# Substitutions in a minibinder for Streptomyces ribosomal protein S1

Target, ribosomal protein S1 from Streptomyces (possibly a single domain): MSHELSCALQIYAVEHGDDHGGVCVVRCIGGIVRAGQPFLSPAASESVSTTALTVTGIERYGREAAFLEPPHSARVTLSGGPITGLTRGTVLSAALWPAGPPVSTQLVNDQEADVVVTAVASVGSSVEVAGVDVAGFIDQVKHPSWWSAEVPRPRVGDQLHVVVLDDSRDPVRLSALRSDIESARRRPSHRRQ

Starting minibinder: SYKEKKLKEFIEKFDSILKRFKKTKNIEEFIDSLDYLNYEFQDFSPEISDFLDELIIIAEKNQ

The two are predicted to dock like this:
Amino acid sequence: MSHELSCALQIYAVEHGDDHGGVCVVRCIGGIVRAGQPFLSPAASESVSTTALTVTGIERYGREAAFLEPPHSARVTLSGGPITGLTRGTVLSAALWPAGPPVSTQLVNDQEADVVVTAVASVGSSVEVAGVDVAGFIDQVKHPSWWSAEVPRPRVGDQLHVVVLDDSRDPVRLSALRSDIESARRRPSHRRQ
Amino acid sequence: SYKEKKLKEFIEKFDSILKRFKKTKNIEEFIDSLDYLNYEFQDFSPEISDFLDELIIIAEKNQ
Repeated sequence: MSHELSCALQIYAVEHGDDHGGVCVVRCIGGIVRAGQPFLSPAASESVSTTALTVTGIERYGREAAFLEPPHSARVTLSGGPITGLTRGTVLSAALWPAGPPVSTQLVNDQEADVVVTAVASVGSSVEVAGVDVAGFIDQVKHPSWWSAEVPRPRVGDQLHVVVLDDSRDPVRLSALRSDIESARRRPSHRRQ
Repeated sequence: SYKEKKLKEFIEKFDSILKRFKKTKNIEEFIDSLDYLNYEFQDFSPEISDFLDELIIIAEKNQ
């Protein structure tokens, strides 16, 4: 298990592509990947800094996904350069990019965040939130391993995408459940009843 | 011995995933479980990794 926070994708298959990009089935092996994320392309070896491949779309279960986290697979659309040189097993690593998202000073209900597990207890996991100096906690029932024996229990260093359930708590209460994330996305923030 | 033990672990976990899928018919859970299995066994055998890769691709396409 790597403790690095950098994003990495491993190629399973190139479905089709040309000199401008294409579609690949990949596995996320590090970090949490979203559309807009640039990756270093070994196939563009002459000038890595100017030929980064950018993820422009992520598809899981036949539908659009907002992010991809380890260890999950997805069909991704890449753009910005040729992909025909990519083969199964090739690892794309996140390109160094000078502009990151703005640092937030606080989390609010229904906000999504990326976290790293810092401690595991019997009742849940303590996490640190990327880009925000706020402690978080994921109750054991708010992690997929509670609901499926095939999902490994959380480990220190795991990278998870979560949603804020209760911003009034310290630590802030979070969920890594896809259903909670989807529910938060559907909730009208300015409408009641 | 190590290889035999690791292969037995894979077979047991894969069988469990199949049994659960047969019971629940939940394709999304099945795909996620294969992702986790592939990650756990990624350095054990290229042939097993290739098998799981193809199975995941097939499952994704038949949604």

Every structure and binding effect here is a prediction model's informed guess, not a measurement.

## Round 1: Ser33 to Lys, Asp35 to Phe

With Ser33 to Lys and Asp35 to Phe, the binder was predicted to bind less tightly than its parent sequence, the starting design. Both positions lie on helix 2. Ser33 had rested against the target's Glu150, while Asp35 had formed a salt bridge with target Arg60 and hydrogen bonds to His72 and Ser73. The variant could not be placed reliably. Phenylalanine cannot make those polar bonds, a plausible cost, though Lys33 may have contributed.

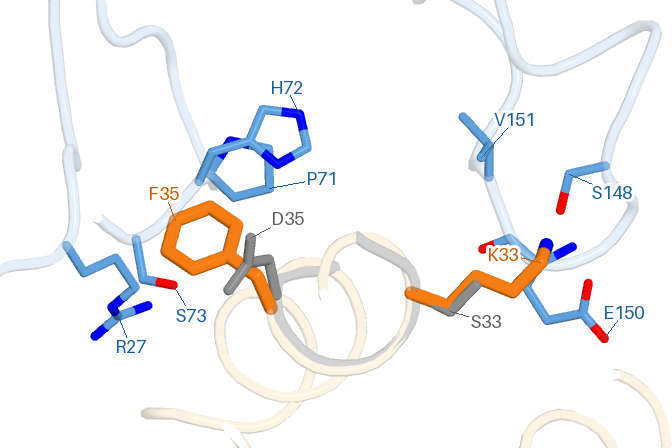
Asp35 to Phe and Ser33 to Lys on the parent's pose near target His72, Ser73 and Glu150, with old side chains gray, new ones orange and target residues blue. Each close-up shows one of several predicted models, with close polar atoms joined by dashes; a bond that most other predictions lack is treated as absent in the text.

## Round 2: Ser33 to Asp, Gln63 to Phe

The variant with Ser33 to Asp and Gln63 to Phe behaved in the model as a badly compromised binder. Its position on the target was uncertain. Aspartate put a negative charge where serine had met the target's Glu150, suggesting repulsion. Phenylalanine also added bulk at the binder's tail, where Gln63 had touched target Tyr61.

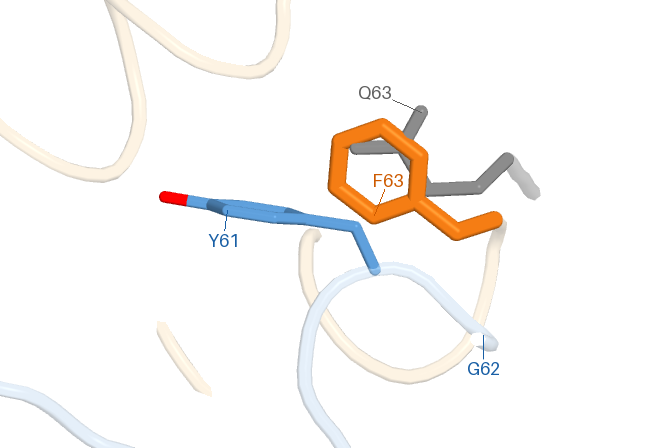
Gln63 to Phe beside target Tyr61 and Gly62.

## Round 3: Asp32 to Phe, Asp35 to His, Tyr36 to Arg

By the model's reckoning, Asp32 to Phe, Asp35 to His and Tyr36 to Arg made a far weaker binder. On helix 2, Asp32 had paired with the target's Arg60 and Arg178, Asp35 had shared Arg60, and Tyr36 had lain against Pro71, His72, Val151 and Pro152. No dependable pose emerged. Removing both acids while adding a positive charge probably suited this arginine-bearing patch poorly.

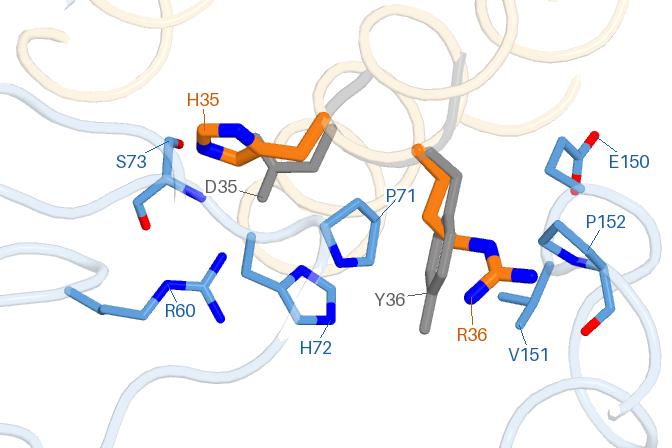
Asp35 to His and Tyr36 to Arg on the parent's pose, near target Arg60, Pro71 and His72.

## Round 4: Ile17 to His, Ile31 to Val, Asp50 to Trp

With Ile17 to His, Ile31 to Val and Asp50 to Trp, the binder was expected to bind much less tightly. The substitutions spanned all three helices: Ile17 had touched the target's Glu150, Ile31 its Tyr61, and Asp50 had made a salt bridge with its Arg88. Tryptophan gave up that charge pairing, but without a trustworthy pose the cause remained open.

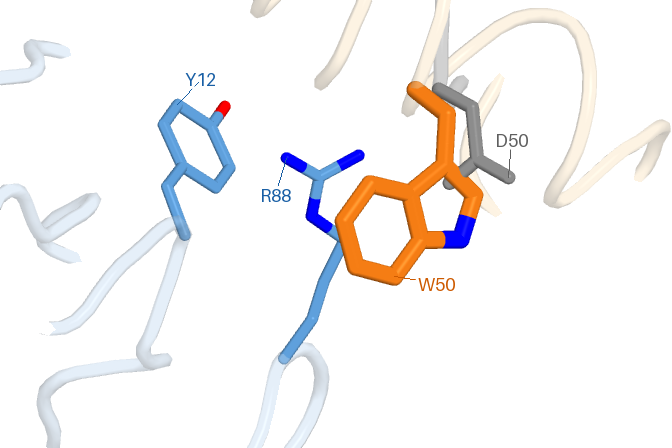
Asp50 to Trp on the parent's pose, near target Tyr12 and Arg88.

## Round 5: Arg20 to Phe, Tyr39 to His

The variant combining Arg20 to Phe and Tyr39 to His came out as a much poorer predicted binder. Arg20, on helix 1, had hydrogen-bonded to the backbone of target Trp147, which a phenylalanine side chain cannot do. Tyr39, on helix 2, had leaned on target Pro71. The model could not settle on a pose, and either change might have been responsible.

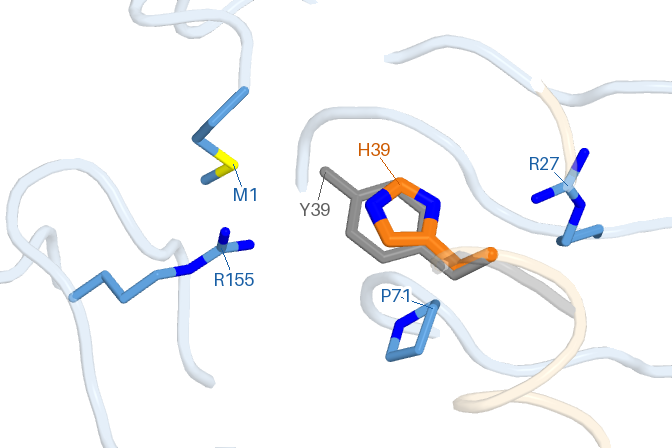
Tyr39 to His on the parent's pose, near target Arg27, Pro71 and Arg155.

## Round 6: Gln42 to Tyr

In the model's estimate, Gln42 to Tyr alone produced a far weaker binder. Gln42, on helix 2, had hydrogen-bonded to the target's Arg27. The variant had no reliable placement, but the site may need glutamine's flexible amide, whose reach a rigid ring would struggle to copy.

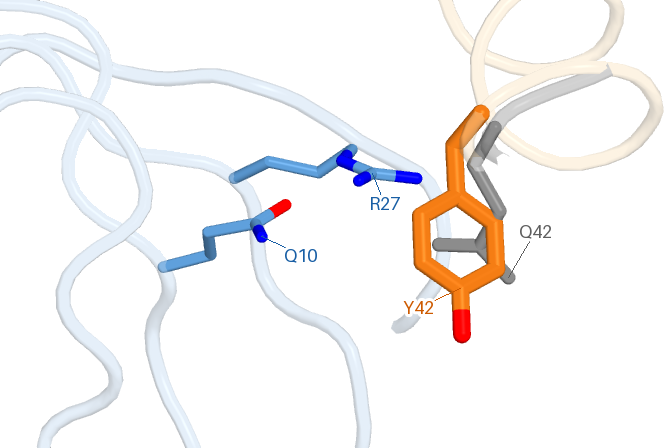
Gln42 to Tyr on the parent's pose, near target Gln10 and Arg27.

## Round 7: Glu29 to Asp, Tyr39 to Lys, Glu54 to Arg

With Glu29 to Asp, Tyr39 to Lys and Glu54 to Arg, predicted binding fell sharply. Glu29 had only grazed the target's Trp147 and Ser148, and Tyr39 had met its Pro71. Glu54, on helix 3, had formed a salt bridge with target Arg88, so reversing its charge may have turned attraction into repulsion. There was no credible pose to check this against.

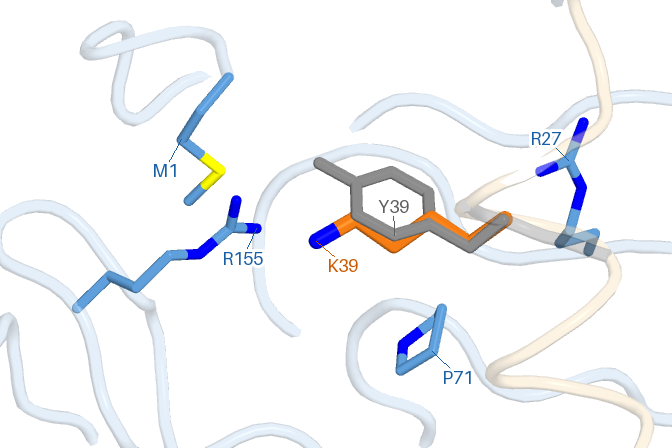
Tyr39 to Lys on the parent's pose, near target Arg27, Pro71 and Arg155.

## Round 8: Ile17 to Val, Asp32 to Met

The variant carrying Ile17 to Val and Asp32 to Met was modelled as a severely compromised binder. It could not be docked with confidence. Valine shortened a side chain touching the target's Glu150, while neutral methionine could not replace Asp32's salt bridges to target Arg60 and Arg178. As in round 3, losing this acid was a likely culprit, though it was never changed alone.

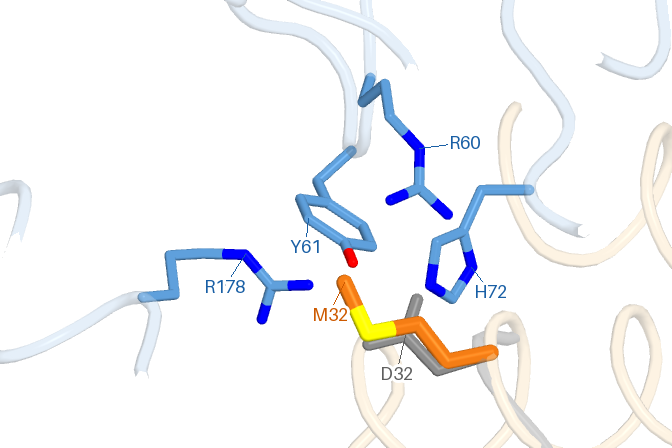
Asp32 to Met on the parent's pose, near target Arg60, Tyr61, His72 and Arg178.

## Round 9: Asn38 to Lys, Gln42 to Ser, Asp50 to Glu

By the model's reckoning, Asn38 to Lys, Gln42 to Ser and Asp50 to Glu left a far weaker binder. The original residues had bonded to the target's Tyr12, Arg27 and Arg88, respectively. The new pose was unresolved. Serine may have been too short to reach Arg27, and lysine may have brought an unwelcome positive charge near it, while position 50 stayed acidic.

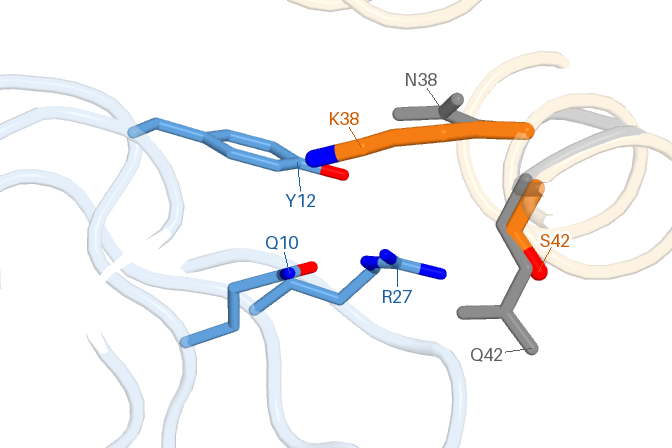
Asn38 to Lys and Gln42 to Ser on the parent's pose, near target Gln10, Tyr12 and Arg27.

## Round 10: Arg20 to Glu, Glu29 to Asp

With Arg20 to Glu and Glu29 to Asp, the binder appeared in the prediction to bind far less tightly. Again no arrangement was convincing. Glutamate could not donate a hydrogen bond to the backbone of target Trp147 as Arg20 had, and it added negative charge near target Glu150. Shortening the peripheral Glu29 looked milder, but its effect could not be separated.

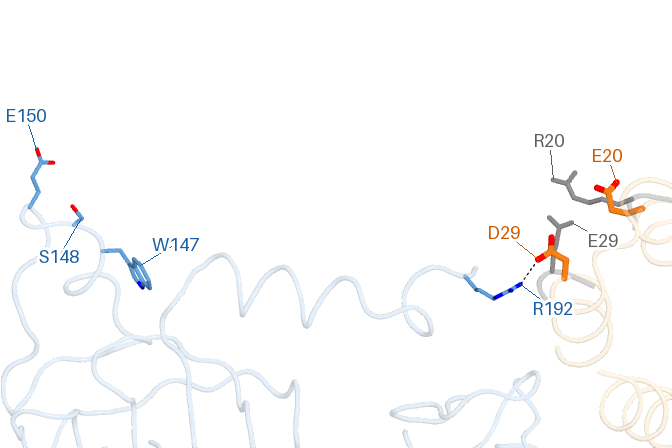
Arg20 to Glu and Glu29 to Asp near target Trp147, Ser148 and Glu150.

## Round 11: Asp35 to Glu, Gln63 to Ala

The variant with Asp35 to Glu and Gln63 to Ala behaved in the model as a greatly improved binder. Glu35 kept the salt bridge to target Arg60 and the hydrogen bonds to His72 and the Ser73 backbone, but lost the bond to Ser73's side chain. Ala63 still touched target Tyr61, and the binder's Ser16 lost its hydrogen bond to target Glu150. These contacts did not explain the gain. Both substitutions entered the parent sequence.

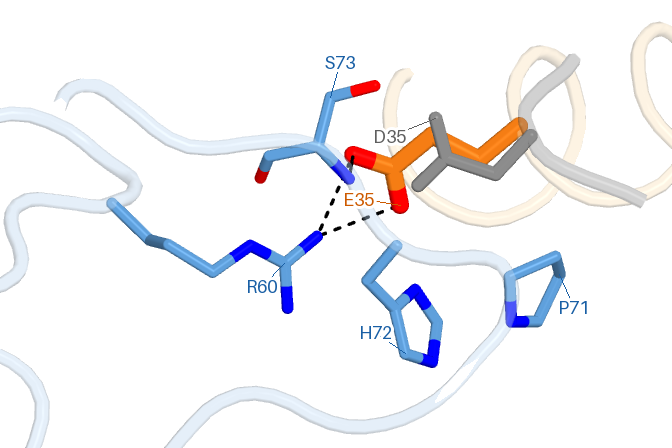
Asp35 to Glu beside target Arg60, Pro71, His72 and Ser73.

## Round 12: Glu60 to Trp

As the model judged it, Glu60 to Trp made a stronger binder than the parent sequence. Near the end of helix 3, glutamate had touched the target's Arg60 and hydrogen-bonded to its Tyr61 backbone. Tryptophan spread across target Val25, Tyr61, Ser73, Ala74 and Arg75, and hydrogen-bonded to Ser73. Its broad ring, with an NH to donate, seemed well matched to this partly nonpolar surface.

Elsewhere, the binder's Glu35 and Tyr39 gained hydrogen bonds to target Ser73 and Asp158, while its Asp32, Asp50 and Glu54 lost their links to target Arg178, Arg88 and Tyr12, respectively. Trp60 was carried forward.

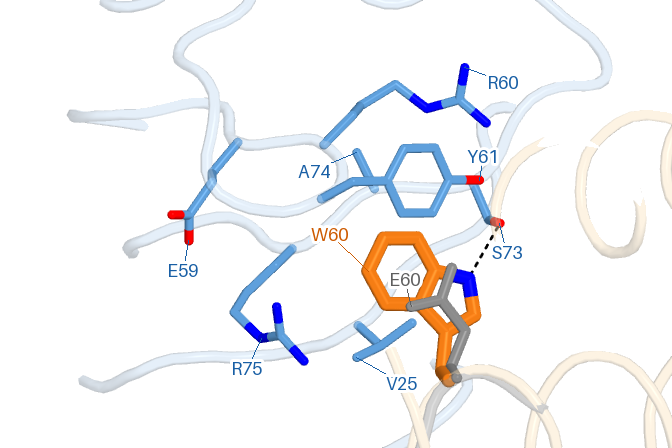
Glu60 to Trp, with the old binder laid onto the new pose, near target Val25, Tyr61, Ser73, Ala74 and Arg75.

## Round 13: Asn38 to Leu, Ser49 to Met, Ile56 to Asp

With Asn38 to Leu, Ser49 to Met and Ile56 to Asp, the binder was predicted to hold the target much less tightly. Leu38 only brushed target Tyr12 and Arg27, as asparagine had in this parent, and Met49 lost serine's faint contact with Arg27. On helix 3, Asp56 stayed against Tyr12 and added hydrogen bonds to it and to target Ser73. However, the binder's Gln42 let go of Arg27, and its Trp60 left target Arg75. The new bonds may not have repaid those losses and the cost of shielding a charge from water.

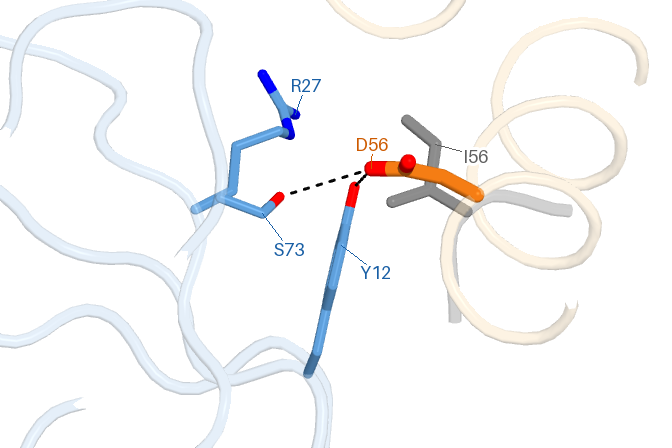
Ile56 to Asp beside target Tyr12, Arg27 and Ser73.

## Round 14: Asp53 to Ile

The Asp53 to Ile variant behaved as a compromised binder in the prediction. On helix 3, Asp53 had lain against the target's Tyr12, hydrogen-bonded to it and formed a salt bridge with target Arg27. Isoleucine kept only the packing. The missing polar bonds probably outweighed a new contact between the binder's Tyr39 and target Pro152.

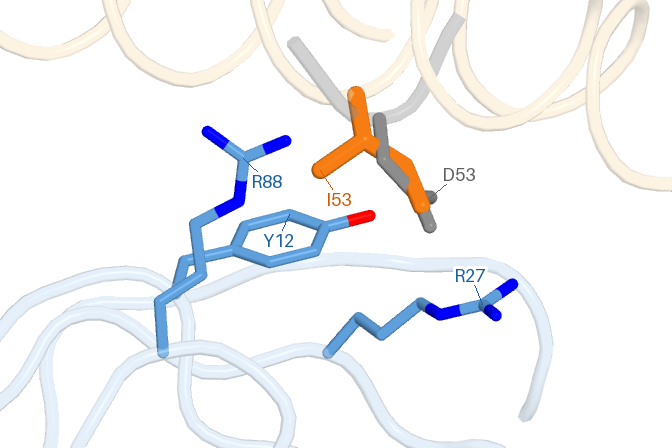
Asp53 to Ile beside target Tyr12, Arg27 and Arg88.

## Round 15: Asn38 to Tyr

By the model's reckoning, the Asn38 to Tyr variant was weaker than the parent sequence. Where asparagine had skimmed the target's Tyr12 and Arg27, tyrosine pressed against Arg27 and hydrogen-bonded to it. Meanwhile the binder's Gln42 lost its own bond to Arg27, as in round 13. A larger residue at position 38 may disturb that neighboring interaction.

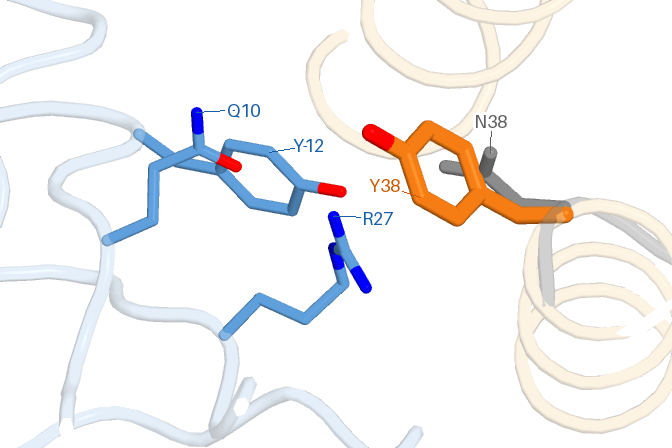
Asn38 to Tyr beside target Gln10, Tyr12 and Arg27.

## Round 16: Glu28 to Phe, Glu35 to Asp, Tyr39 to Glu

With Glu28 to Phe, Glu35 to Asp and Tyr39 to Glu, all on helix 2, the binder was predicted to bind more tightly. The pose shifted. Phe28 traded a salt bridge with the target's Arg63 for contact with Gly62, while staying against Tyr61. The restored Asp35 hydrogen-bonded to target Ser73 but lacked Glu35's bonds to Arg60 and His72. Glu39 kept contact with target Pro71 and gave up Arg155 and Asp158.

The binder's Asp32 also settled against target Tyr61, and its Trp60 gained a backbone hydrogen bond to target Arg75. Its Ile31 left Tyr61, and its Tyr36 left target Val151 and Pro152. A better overall fit may explain the gain, but no single substitution could be credited. All three were kept.

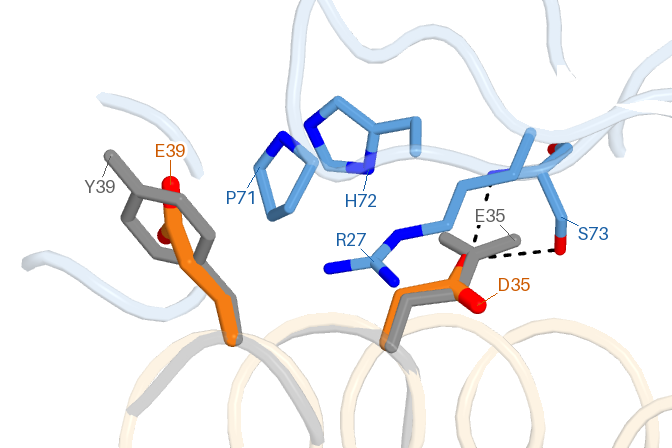
Glu35 to Asp and Tyr39 to Glu, with the old binder laid onto the new pose, near target Arg27, Pro71, His72 and Ser73.

## The best design

Round 16 gave the best sequence overall: SYKEKKLKEFIEKFDSILKRFKKTKNIFEFIDSLDYLNEEFQDFSPEISDFLDELIIIAWKNA

It differed from the start by Glu28 to Phe, Tyr39 to Glu, Glu60 to Trp and Gln63 to Ala. It was predicted to bind far better, with a confidently modelled interface.

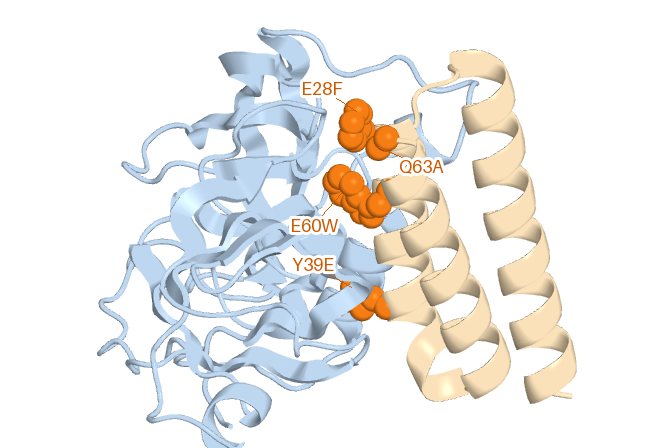
The whole final complex, with the target pale blue, the binder pale orange and side chains that differ from the start as orange spheres.

## What this target wants

The predictions favored an interface carried by binder helices 2 and 3. On helix 2, that meant an acid at position 32 for target Arg60, and Asp or Glu at 35 beside target His72 and Ser73. Small Asn38 and flexible Gln42 suited the target's Tyr12 and Arg27. The best design also placed aromatic Phe28 against target Tyr61 and Tyr36 against target Pro71 and His72, though neither was tested alone.

On helix 3, the clearest preferences were tryptophan at 60, covering target Val25 and Ser73 to Arg75, and aspartate over isoleucine at 53, beside target Tyr12. Nonpolar Ile56 and Ile57 completed that face.

The predictions argued against tyrosine at binder positions 38 and 42. More tentatively, since these changes came in combinations, they disfavored removing the acids at 32 and 35, replacing Arg20, charging positions 33 or 56, and adding positive charge near the target's arginines.